# Fitting an antibody to a GntR family regulator

The target is a bacterial transcriptional regulator of the GntR family, possibly just one domain of the full protein. The site centres on a helix rich in charged residues, along with neighbouring loops.

Target sequence: MSWEIKGDRPVYAQLVEIIGQKIIKNEFPPDSKLPSVRDLAAMAEVNPNTMQKALVELETEGLISSVRTTGKYVTNDVDLIENYKRKLAVKELGAFVRKMKDLGFQVEEIKQLVDKEINDGNSFRN

Starting antibody Fv: VH: EVKLVESGEGLVKPGGSLKLSCAASGFTFSSYSMSWVRQTPEKRLDWVAYILDEFNPKYYADTVKGRFTISRDNARNTLYLQMSSLKSEDTAMYYCTRKIYRGRGQAMAVWGTGTTVTVSS VL: DIVMTQSQKFMSTSVGDRVSVTCKASQNIHNYLAWYQQKSGQSPKVVIYSAHSRYSGVPDRFTGSGSGTDFTLTISNVQSEDLAEYFCHQRINRSGTFGGGTKLEIK

A model of the two together, with the target as the first chain:
């Protein structure tokens, strides 16, 4: 999967989100060893110091942990991964609702649009 | 000291209702997933329900789904189990449990002392 | 549902011996396995989590082994206070299941 970094936000914060999404999508499975800081930085085409900052944040969130002398591992706490997934979903929903209100949609109109999109959304499957 | 204390024991008839409470102390209650586990008279352990620490999604064993409701009040450090349409097979000692510290796995690290529910004609 | 089987309901041993309690899962649960000890009249207590990790305060004589479907709790140098029932439990996803338990008797 490609690493898409935009210029309008701190790079480390985007790396936290991208790696978090890879964990949610099982691209980095629970209890698996992560690539090294250097390898992750090369994959994302970013400075290793920036990648290290992102990994520290992920460790603070509990999504990864250090095993002495071995490296960094994705958590085996699947409830923590589920909570993180829900956190990201709430963030996306909040941004969506804000944008719809800025366009002038009323709450009931937003609900109807979402319901229609979900019912037509069998085409979202890949 | 980390403590969980259940209450609400009772003898009820089939079809009856009962609400269990679990008072938590000695830890930041809102930071932990919580669950109910029961032990039958035959000593079998059955998971009943759990509730996650964030966004509070709730999950139930198939045997209690639709009849039991787990909930929590983080301001009062209390976990609840509302039981309805009780059956004789619901007779057990009910334990409140707290999950192991976040990021350390799935185990139930803290158990309460238990409270007895008896469903009998 | 994932069935957890503890084929030995009772085990007898002597102080100082080594005993192994086994648990088999009906499907792969990786390392999402915990061992619980329950002494008569008490609540269960976690001994091993994540298949191999000792919980805080658990003596070194308790070790967990196995992964996938076959798991073992080994108690070396058994002590009289190890008289208890031992349960395995899996929770790989949103629901969990317990084994039937193994009662350890000490002569």
């Amino acid at each position: 999967m490609s690493w898409e970094i935009k210029g309008d936000r701190p790079v480390y914060a985007q790396l936290v989100e991208i790696i978090g999404q890879k964990i949610i999508k099982n691209e980095f499975p629970p209890d698996s060893k992560l690539p090294s800081v250097r390898d992750l930085a090369a994959m994302a085409e970013v400075n290793p110091n920036t990648m290290q900052k992102a990994l520290v944040e992920l460790e603070t969130e509990g999504l990864i942990s250090s095993v002495r002398t071995t490296g960094k591992y994705v958590t085996n706490d699947v409830d923590l991964i589920e909570n993180y997934k829900r956190k990201l979903a709430v963030k996306e929903l909040g941004a969506f609702v804000r944008k719809m209100k800025d366009l002038g949609f009323q709450v009931e109109e937003i609900k109807q649009l979402v319901d229609k999109e979900i019912n037509d959304g069998n085409s979202f499957r890949n | 000291e980390v403590k969980l204390v259940e209450s609400g024991e009772g003898l009820v008839k089939p079809g009856g209702s009962l609400k269990l409470s679990c008072a938590a102390s000695g830890f930041t209650f809102s930071s932990y997933s919580m669950s109910w586990v029961r032990q039958t008279p035959e000593k079998r352990l059955d998971w009943v329900a759990y509730i996650l620490d964030e966004f509070n999604p709730k999950y139930y064993a198939d045997t209690v789904k639709g009849r039991f409701t787990i909930s929590r009040d983080n301001a009062r450090n209390t976990l609840y189990l509302q039981m309805s349409s009780l059956k004789s097979e619901d007779t057990a000692m009910y334990y409140c449990t707290r999950k192991i510290y976040r990021g350390r796995g799935q185990a139930m690290a803290v158990w309460g002392t238990g409270t007895t529910v008896t469903v009998s004609s | 549902d994932i069935v957890m089987t503890q084929s030995q309901k009772f085990m007898s041993t002597s102080v100082g011996d080594r005993v192994s309690v086994t648990c088999k899962a009906s499907q792969n649960i990786h390392n999402y396995l915990a061992w619980y000890q329950q002494k008569s009249g008490q609540s269960p207590k976690v001994v091993i989590y994540s298949a191999h990790s000792r919980y805080s305060g658990v003596p070194d004589r308790f070790t967990g082994s196995g992964s996938g479907t076959d798991f073992t709790l080994t108690i070396s140098n058994v002590q009289s206070e190890d008289l208890a029932e031992y349960f395995c439990h899996q929770r790989i996803n949103r629901s969990g299941t317990f084994g039937g338990g193994t009662k350890l008797e000490i002569k």

Every structure and outcome here is computed, and none has been measured. Antibody residues carry H: for the heavy chain or L: for the light chain, numbered sequentially along each, while unprefixed residues belong to the target. Each mutant is built on and compared with the working design, the best so far.

## The helix and its flanking loops

Problem: How does the starting design respond to H:Tyr59Asn/L:Tyr32Met?

Solution: It comes out far behind in the prediction, with no reliable placement on the target. In CDR-H2, H:Tyr59 grazes Glu82 and Arg86, while L:Tyr32 in CDR-L1 rests against Val78. Both aromatic rings go at once, so either loss could be responsible.

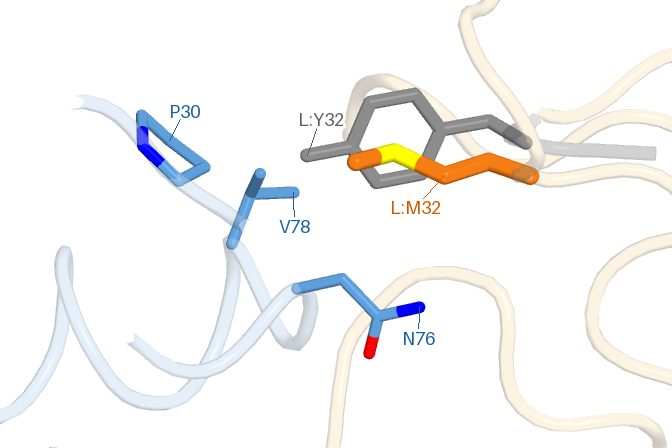
L:Tyr32Met, overlaid on the earlier pose near Pro30, Asn76 and Val78, with the old side chain gray, the new one orange and target residues blue. In every panel, a dashed line is a polar contact in that particular model; a bond that most other predictions lack is treated as absent in the text.

Problem: What happens with H:Phe55Leu/L:Arg91Ser?

Solution: The prediction puts this mutant far behind and cannot settle on a pose. H:Phe55 lies across Arg86, Lys87 and Val90, and L:Arg91 in CDR-L3 forms a salt bridge with Asp79. Leucine probably covers less of that helix surface, and serine cannot supply the charge.

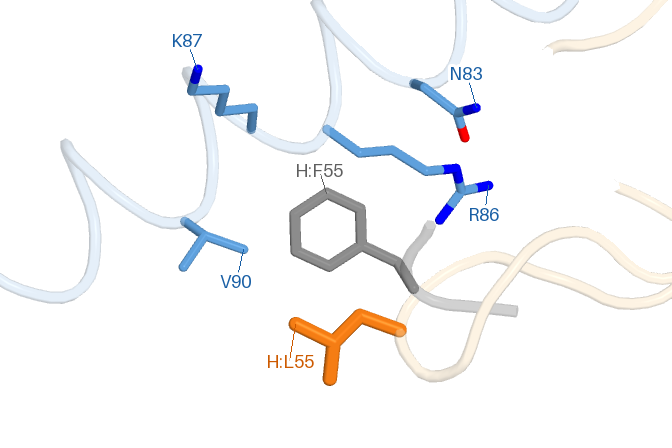
H:Phe55Leu, overlaid on the earlier pose beside Asn83, Arg86, Lys87 and Val90.

Problem: Where does H:Leu52Ala/L:Ser50Gly/L:Ile92Tyr land?

Solution: Far behind in the prediction, without a dependable binding mode. H:Leu52 sits against Asp79, Glu82 and Asn83, and L:Ser50 in CDR-L2 hydrogen-bonds to Asn76. Trimming them plausibly costs both packing and a polar contact, while tyrosine adds bulk where L:Ile92 only brushes Val78.

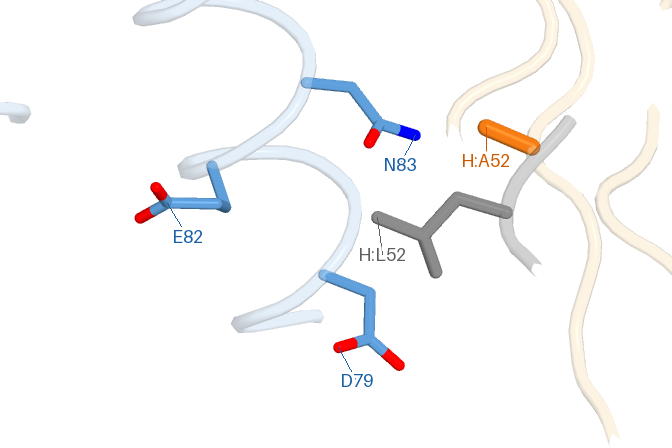
H:Leu52Ala with Asp79, Glu82 and Asn83.

Problem: What does H:Lys99Asn/H:Arg104Asn/L:Arg91Lys do?

Solution: This mutant also comes out far behind, and its modelled position is uncertain. H:Lys99 in CDR-H3 bridges Asp77 and Asp79, and H:Arg104 lightly touches Asn76 and Asp77. Removing positive charge beside these aspartates is a likely cause, though lysine may also be a poor substitute for L:Arg91.

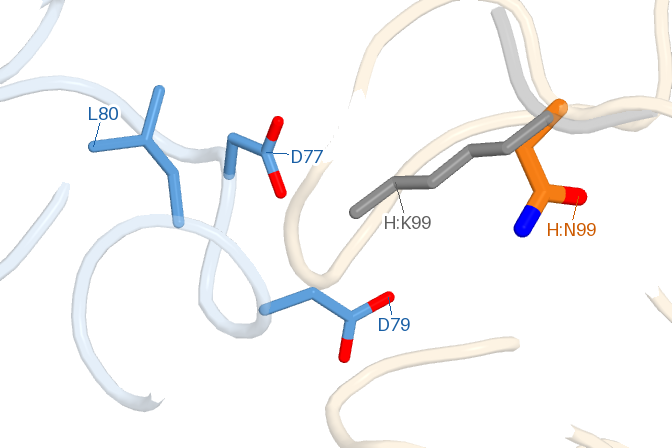
H:Lys99Asn, overlaid on the earlier pose near Asp77, Asp79 and Leu80.

## CDR-H3 and its neighbours

Problem: How does H:Tyr59Phe/H:Gly105Tyr compare?

Solution: It falls far behind in the prediction, and no convincing complex emerges. H:Tyr59 loses only its hydroxyl near Glu82 and Arg86. H:Gly105 makes a backbone hydrogen bond with Asn76, an approach that a large ring could obstruct, but the two effects cannot be separated.

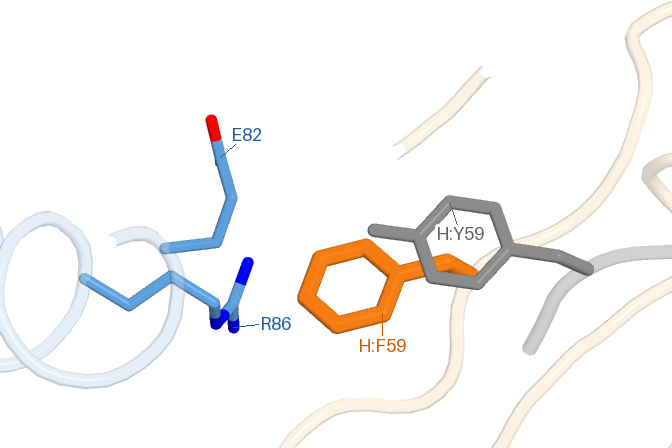
H:Tyr59Phe with Glu82 and Arg86.

Problem: What comes of H:Tyr101Glu/H:Gln106Val?

Solution: The pair comes out ahead in the prediction, and both mutations enter the working design. Neither residue at H:101 keeps a steady hold on the target. H:Gln106 leans on Val78, whereas valine only skims Asp77, Val78 and Asp79, and H:Lys99 loses its salt bridge to Asp79. These contacts do not explain the gain.

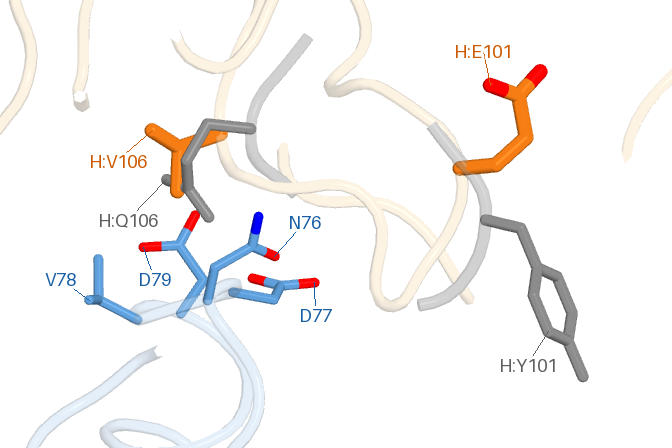
H:Gln106Val and H:Tyr101Glu with Asn76, Asp77, Val78 and Asp79.

Problem: How does H:Ser33Lys/H:Arg102Phe/H:Gly103Phe fare?

Solution: The prediction leaves it far behind, with no trustworthy pose. H:Ser33 in CDR-H1 just reaches Asp79. H:Arg102 hydrogen-bonds to the Glu61 backbone and rests on Leu80, and the H:Gly103 backbone bonds to Asp77. Two rings and a long lysine may crowd this region, even though lysine's charge complements the aspartate.

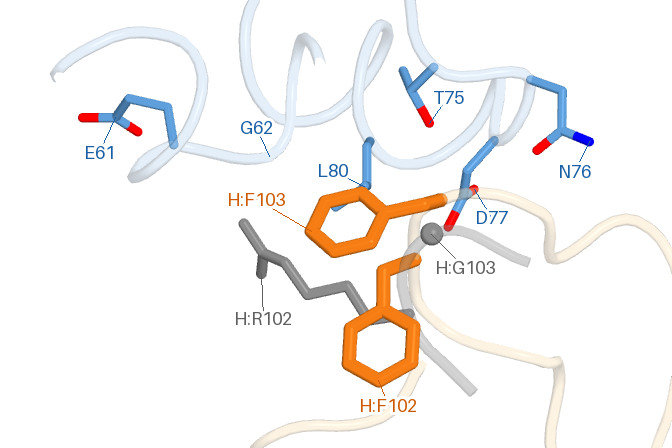
H:Gly103Phe and H:Arg102Phe, overlaid on the earlier pose near Glu61, Asn76, Asp77 and Leu80.

Problem: And H:Leu52Gln/H:Arg102Met/H:Gly105Asn?

Solution: Here the mutant comes out far behind, again lacking a credible modelled complex. A polar amide replaces H:Leu52 against Glu82, methionine cannot make H:Arg102's hydrogen bond to Glu61, and H:Gly105 acquires a side chain beside Asn76. Both mutants that replace this glycine fare poorly, although neither isolates it.

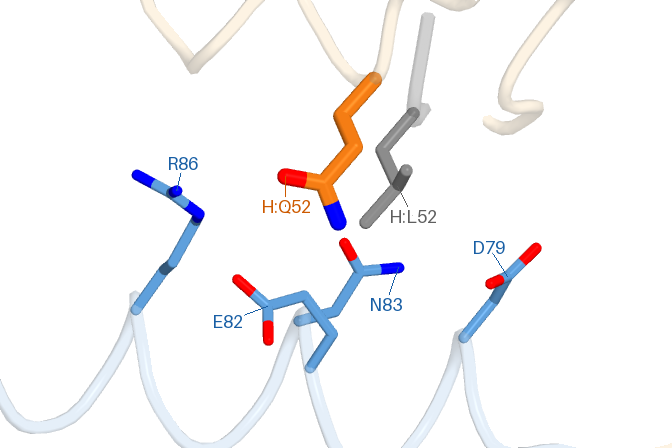
H:Leu52Gln, overlaid on the earlier pose beside Asp79, Glu82, Asn83 and Arg86.

## The Asp31 loop and the rim of the site

Problem: What is the effect of L:Asn31Arg/L:Tyr32Ile?

Solution: This mutant comes out far ahead in the prediction and becomes the working design. Where L:Asn31 offers the target's Asp31 a hydrogen bond, arginine provides a salt bridge, close packing and a backbone hydrogen bond. L:Ile32 trades the tyrosine's contact with Val78 for Asp31 and Asn76.

Elsewhere, H:Lys99 regains its bridge to Asp79, H:Val106 settles against Asp77, and H:Tyr59 meets Glu82. The new charge pair is an appealing explanation, but the two mutations share the credit.

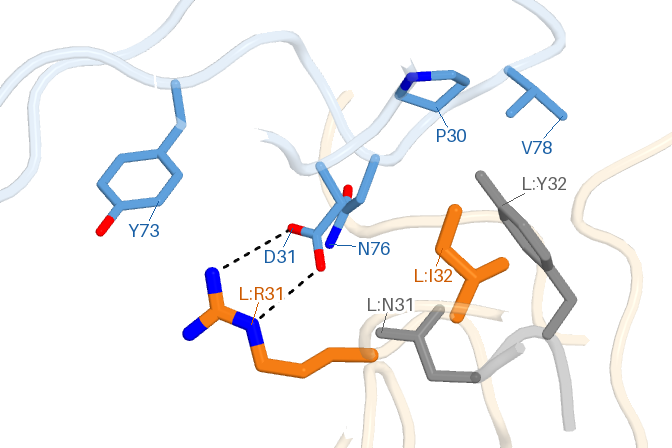
L:Tyr32Ile and L:Asn31Arg with Pro30, Asp31, Tyr73, Asn76 and Val78.

Problem: What follows from H:Pro57Thr/H:Arg102Ser/L:His30Gly?

Solution: It comes out about level in the prediction, so the working design stays. Threonine preserves proline's contact with Arg86. H:Ser102 gives up the bond to Glu61 and only grazes Asp77 and Leu80, while L:Gly30 lets go of Asp31. H:Phe55 picks up Asn83, and H:Tyr59 loses a hydrogen bond to Arg86. The lost contacts may be dispensable, or gains may offset them.

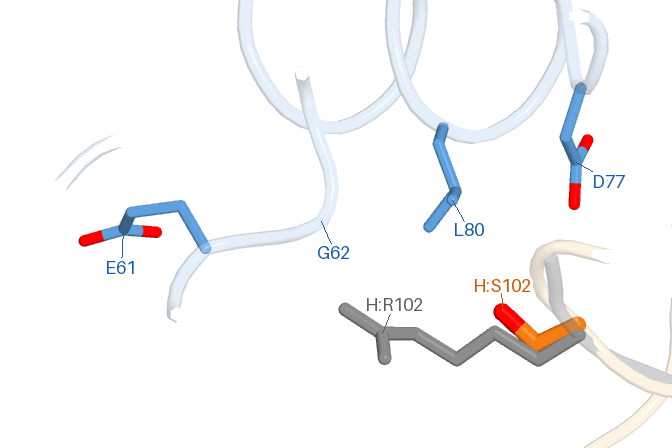
H:Arg102Ser with Glu61, Gly62, Asp77 and Leu80.

Problem: How does H:Ser33Val/H:Pro57Thr/L:His52Ser perform?

Solution: The prediction places it ahead, and all three mutations are carried forward. H:Val33 fits against Asp79, which serine hardly reaches, while H:Lys99 keeps its salt bridge there but packs less closely. H:Thr57 stays on Arg86, and H:Phe55 again gains Asn83. Neither residue at L:52 engages the target steadily. Valine filling a small gap is a plausible, unproven source of the gain.

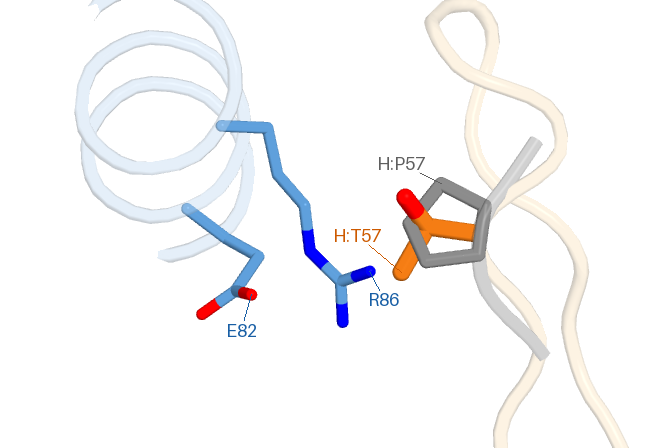
H:Pro57Thr with Glu82 and Arg86.

Problem: What about H:Asp53Asn/H:Arg102Asn?

Solution: The two designs come out roughly even in the prediction, and neither mutation is kept. H:Asn53 hydrogen-bonds to Asn83 just as aspartate does, suggesting that this bond needs no charge. H:Asn102 only brushes Asp77 and Leu80, where arginine lies against Leu80. As with serine, a smaller polar residue seems tolerable here.

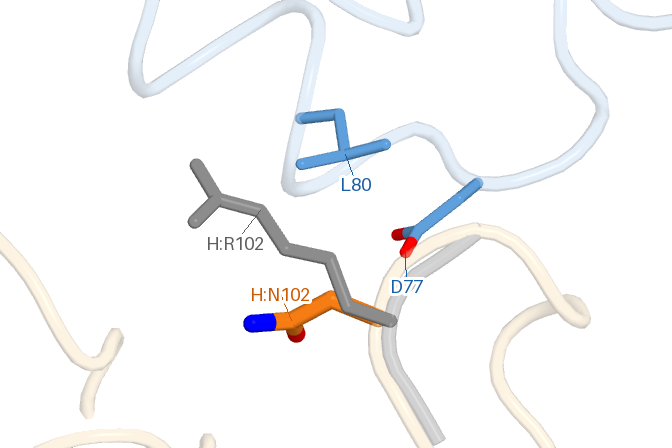
H:Arg102Asn with Asp77 and Leu80.

## Around Asn76, Asp79 and Asp31

Problem: Where does H:Tyr50Leu/H:Gly103Ala/L:Arg91Ser end up?

Solution: It ends up far behind in the prediction. H:Leu50 skims Asp79 as tyrosine does, and H:Ala103 retains the backbone bond to Asp77. L:Ser91, however, loses the salt bridge to Asp79 and merely grazes Val78. H:Lys99's bridge to Asp77 and H:Gly105's bond to Asn76 also disappear. Losing L:Arg91 is the leading suspect, since every mutant lacking it falls far behind, though always alongside other mutations.

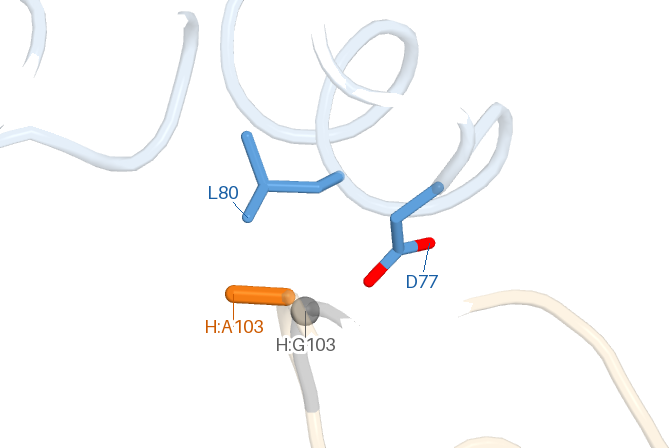
H:Gly103Ala with Asp77 and Leu80.

Problem: What results from H:Val33Ile/L:Ser50Thr?

Solution: This pair comes out behind in the prediction. H:Ile33 still sits against Asp79, and L:Thr50 keeps the hydrogen bond to Asn76 while adding packing there. The contacts show no obvious penalty, but each residue grows by one carbon, so space may be tight at either position.

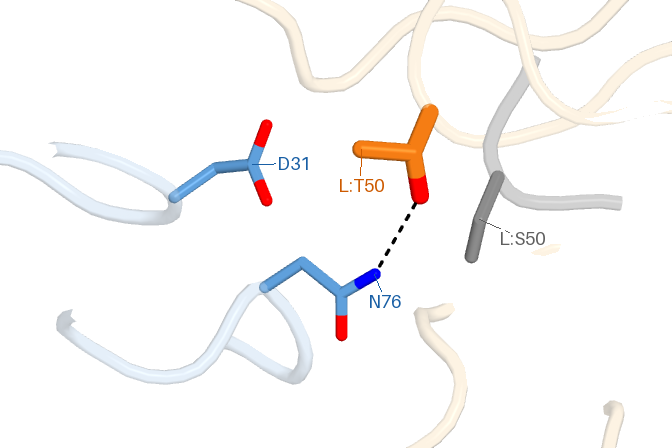
L:Ser50Thr with Asp31 and Asn76.

Problem: How does H:Ser31Lys/L:His30Arg/L:Asn93Gly turn out?

Solution: The prediction is essentially unchanged, as is the working design. L:Arg30 extends histidine's contact with Asp31 to Ser32 but forms no salt bridge. H:31 stays out of steady contact, and L:Gly93 lightly touches Val78, which asparagine does not. Extra positive charge without a partner appears to add little.

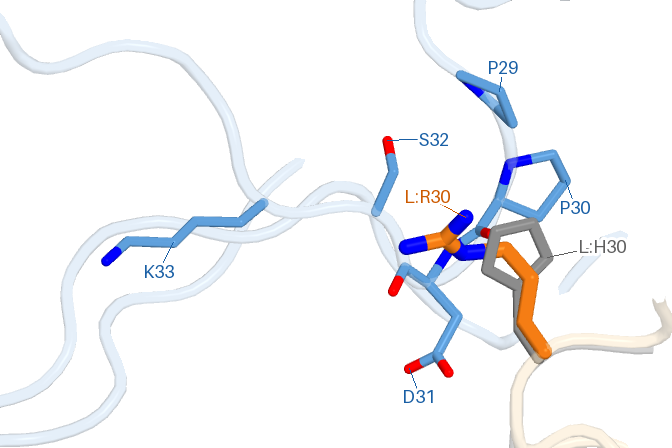
L:His30Arg with Pro29, Pro30, Asp31, Ser32 and Lys33.

Problem: What happens with H:Val33Asn/H:Lys99Asn/L:Ile32Lys?

Solution: The mutant comes out far behind, and the prediction finds no secure pose. Polar residues replace H:Val33 against Asp79 and L:Ile32 against Asp31 and Asn76. H:Lys99's salt bridges to Asp77 and Asp79 lose their positive partner, and a new lysine on the light chain does not appear to compensate.

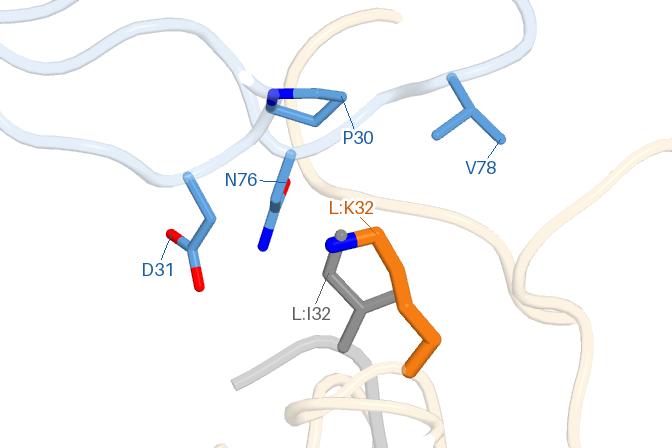
L:Ile32Lys with Pro30, Asp31, Asn76 and Val78.

## The assembled interface

The best design overall carries H:Ser33Val/H:Pro57Thr/H:Tyr101Glu/H:Gln106Val/L:Asn31Arg/L:Tyr32Ile/L:His52Ser. It comes out far ahead of the start in the prediction, with a confidently modelled interface.

Final sequence: VH: EVKLVESGEGLVKPGGSLKLSCAASGFTFSSYVMSWVRQTPEKRLDWVAYILDEFNTKYYADTVKGRFTISRDNARNTLYLQMSSLKSEDTAMYYCTRKIERGRGVAMAVWGTGTTVTVSS VL: DIVMTQSQKFMSTSVGDRVSVTCKASQNIHRILAWYQQKSGQSPKVVIYSASSRYSGVPDRFTGSGSGTDFTLTISNVQSEDLAEYFCHQRINRSGTFGGGTKLEIK

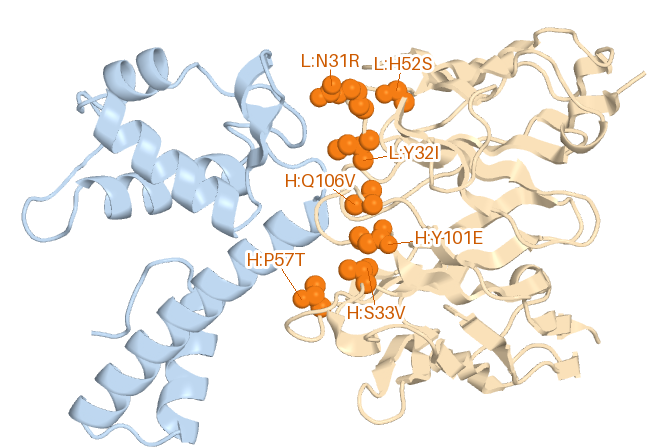
The final complex, with the target pale blue, the binder pale orange and side chains that differ from the start as orange spheres.

## What this target wants

The predictions favor positive side chains paired directly with the target's acids: H:Lys99 with Asp77 and Asp79, L:Arg91 with Asp79, and L:Arg31 with Asp31. L:Arg94 also bridges Glu82, although it lies near the like-charged Lys85 and is never varied.

Around these pairs, they favor compact hydrophobic residues: H:Val33 and H:Leu52 by Asp79, H:Val106 by Asp77, and L:Ile32 against Asp31 and Asn76. The aromatic H:Phe55 covers the helix from Asn83 to Val90, with H:Thr57 on Arg86 and H:Tyr59 hydrogen-bonded to Glu82. Glycines at H:103 and H:105 bring the backbone up to Asp77 and Asn76, and the small L:Ser50 also bonds to Asn76. There is more latitude at L:30, at H:53, where aspartate or asparagine serves, and at H:102, which accepts small polar residues.

Because mutations always arrive in groups, these preferences are inferences. The predictions argue against replacing H:Lys99 or L:Arg91, adding side chains to the CDR-H3 glycines, giving up the packing of H:Leu52 or H:Phe55, and enlarging H:Val33 and L:Ser50 together.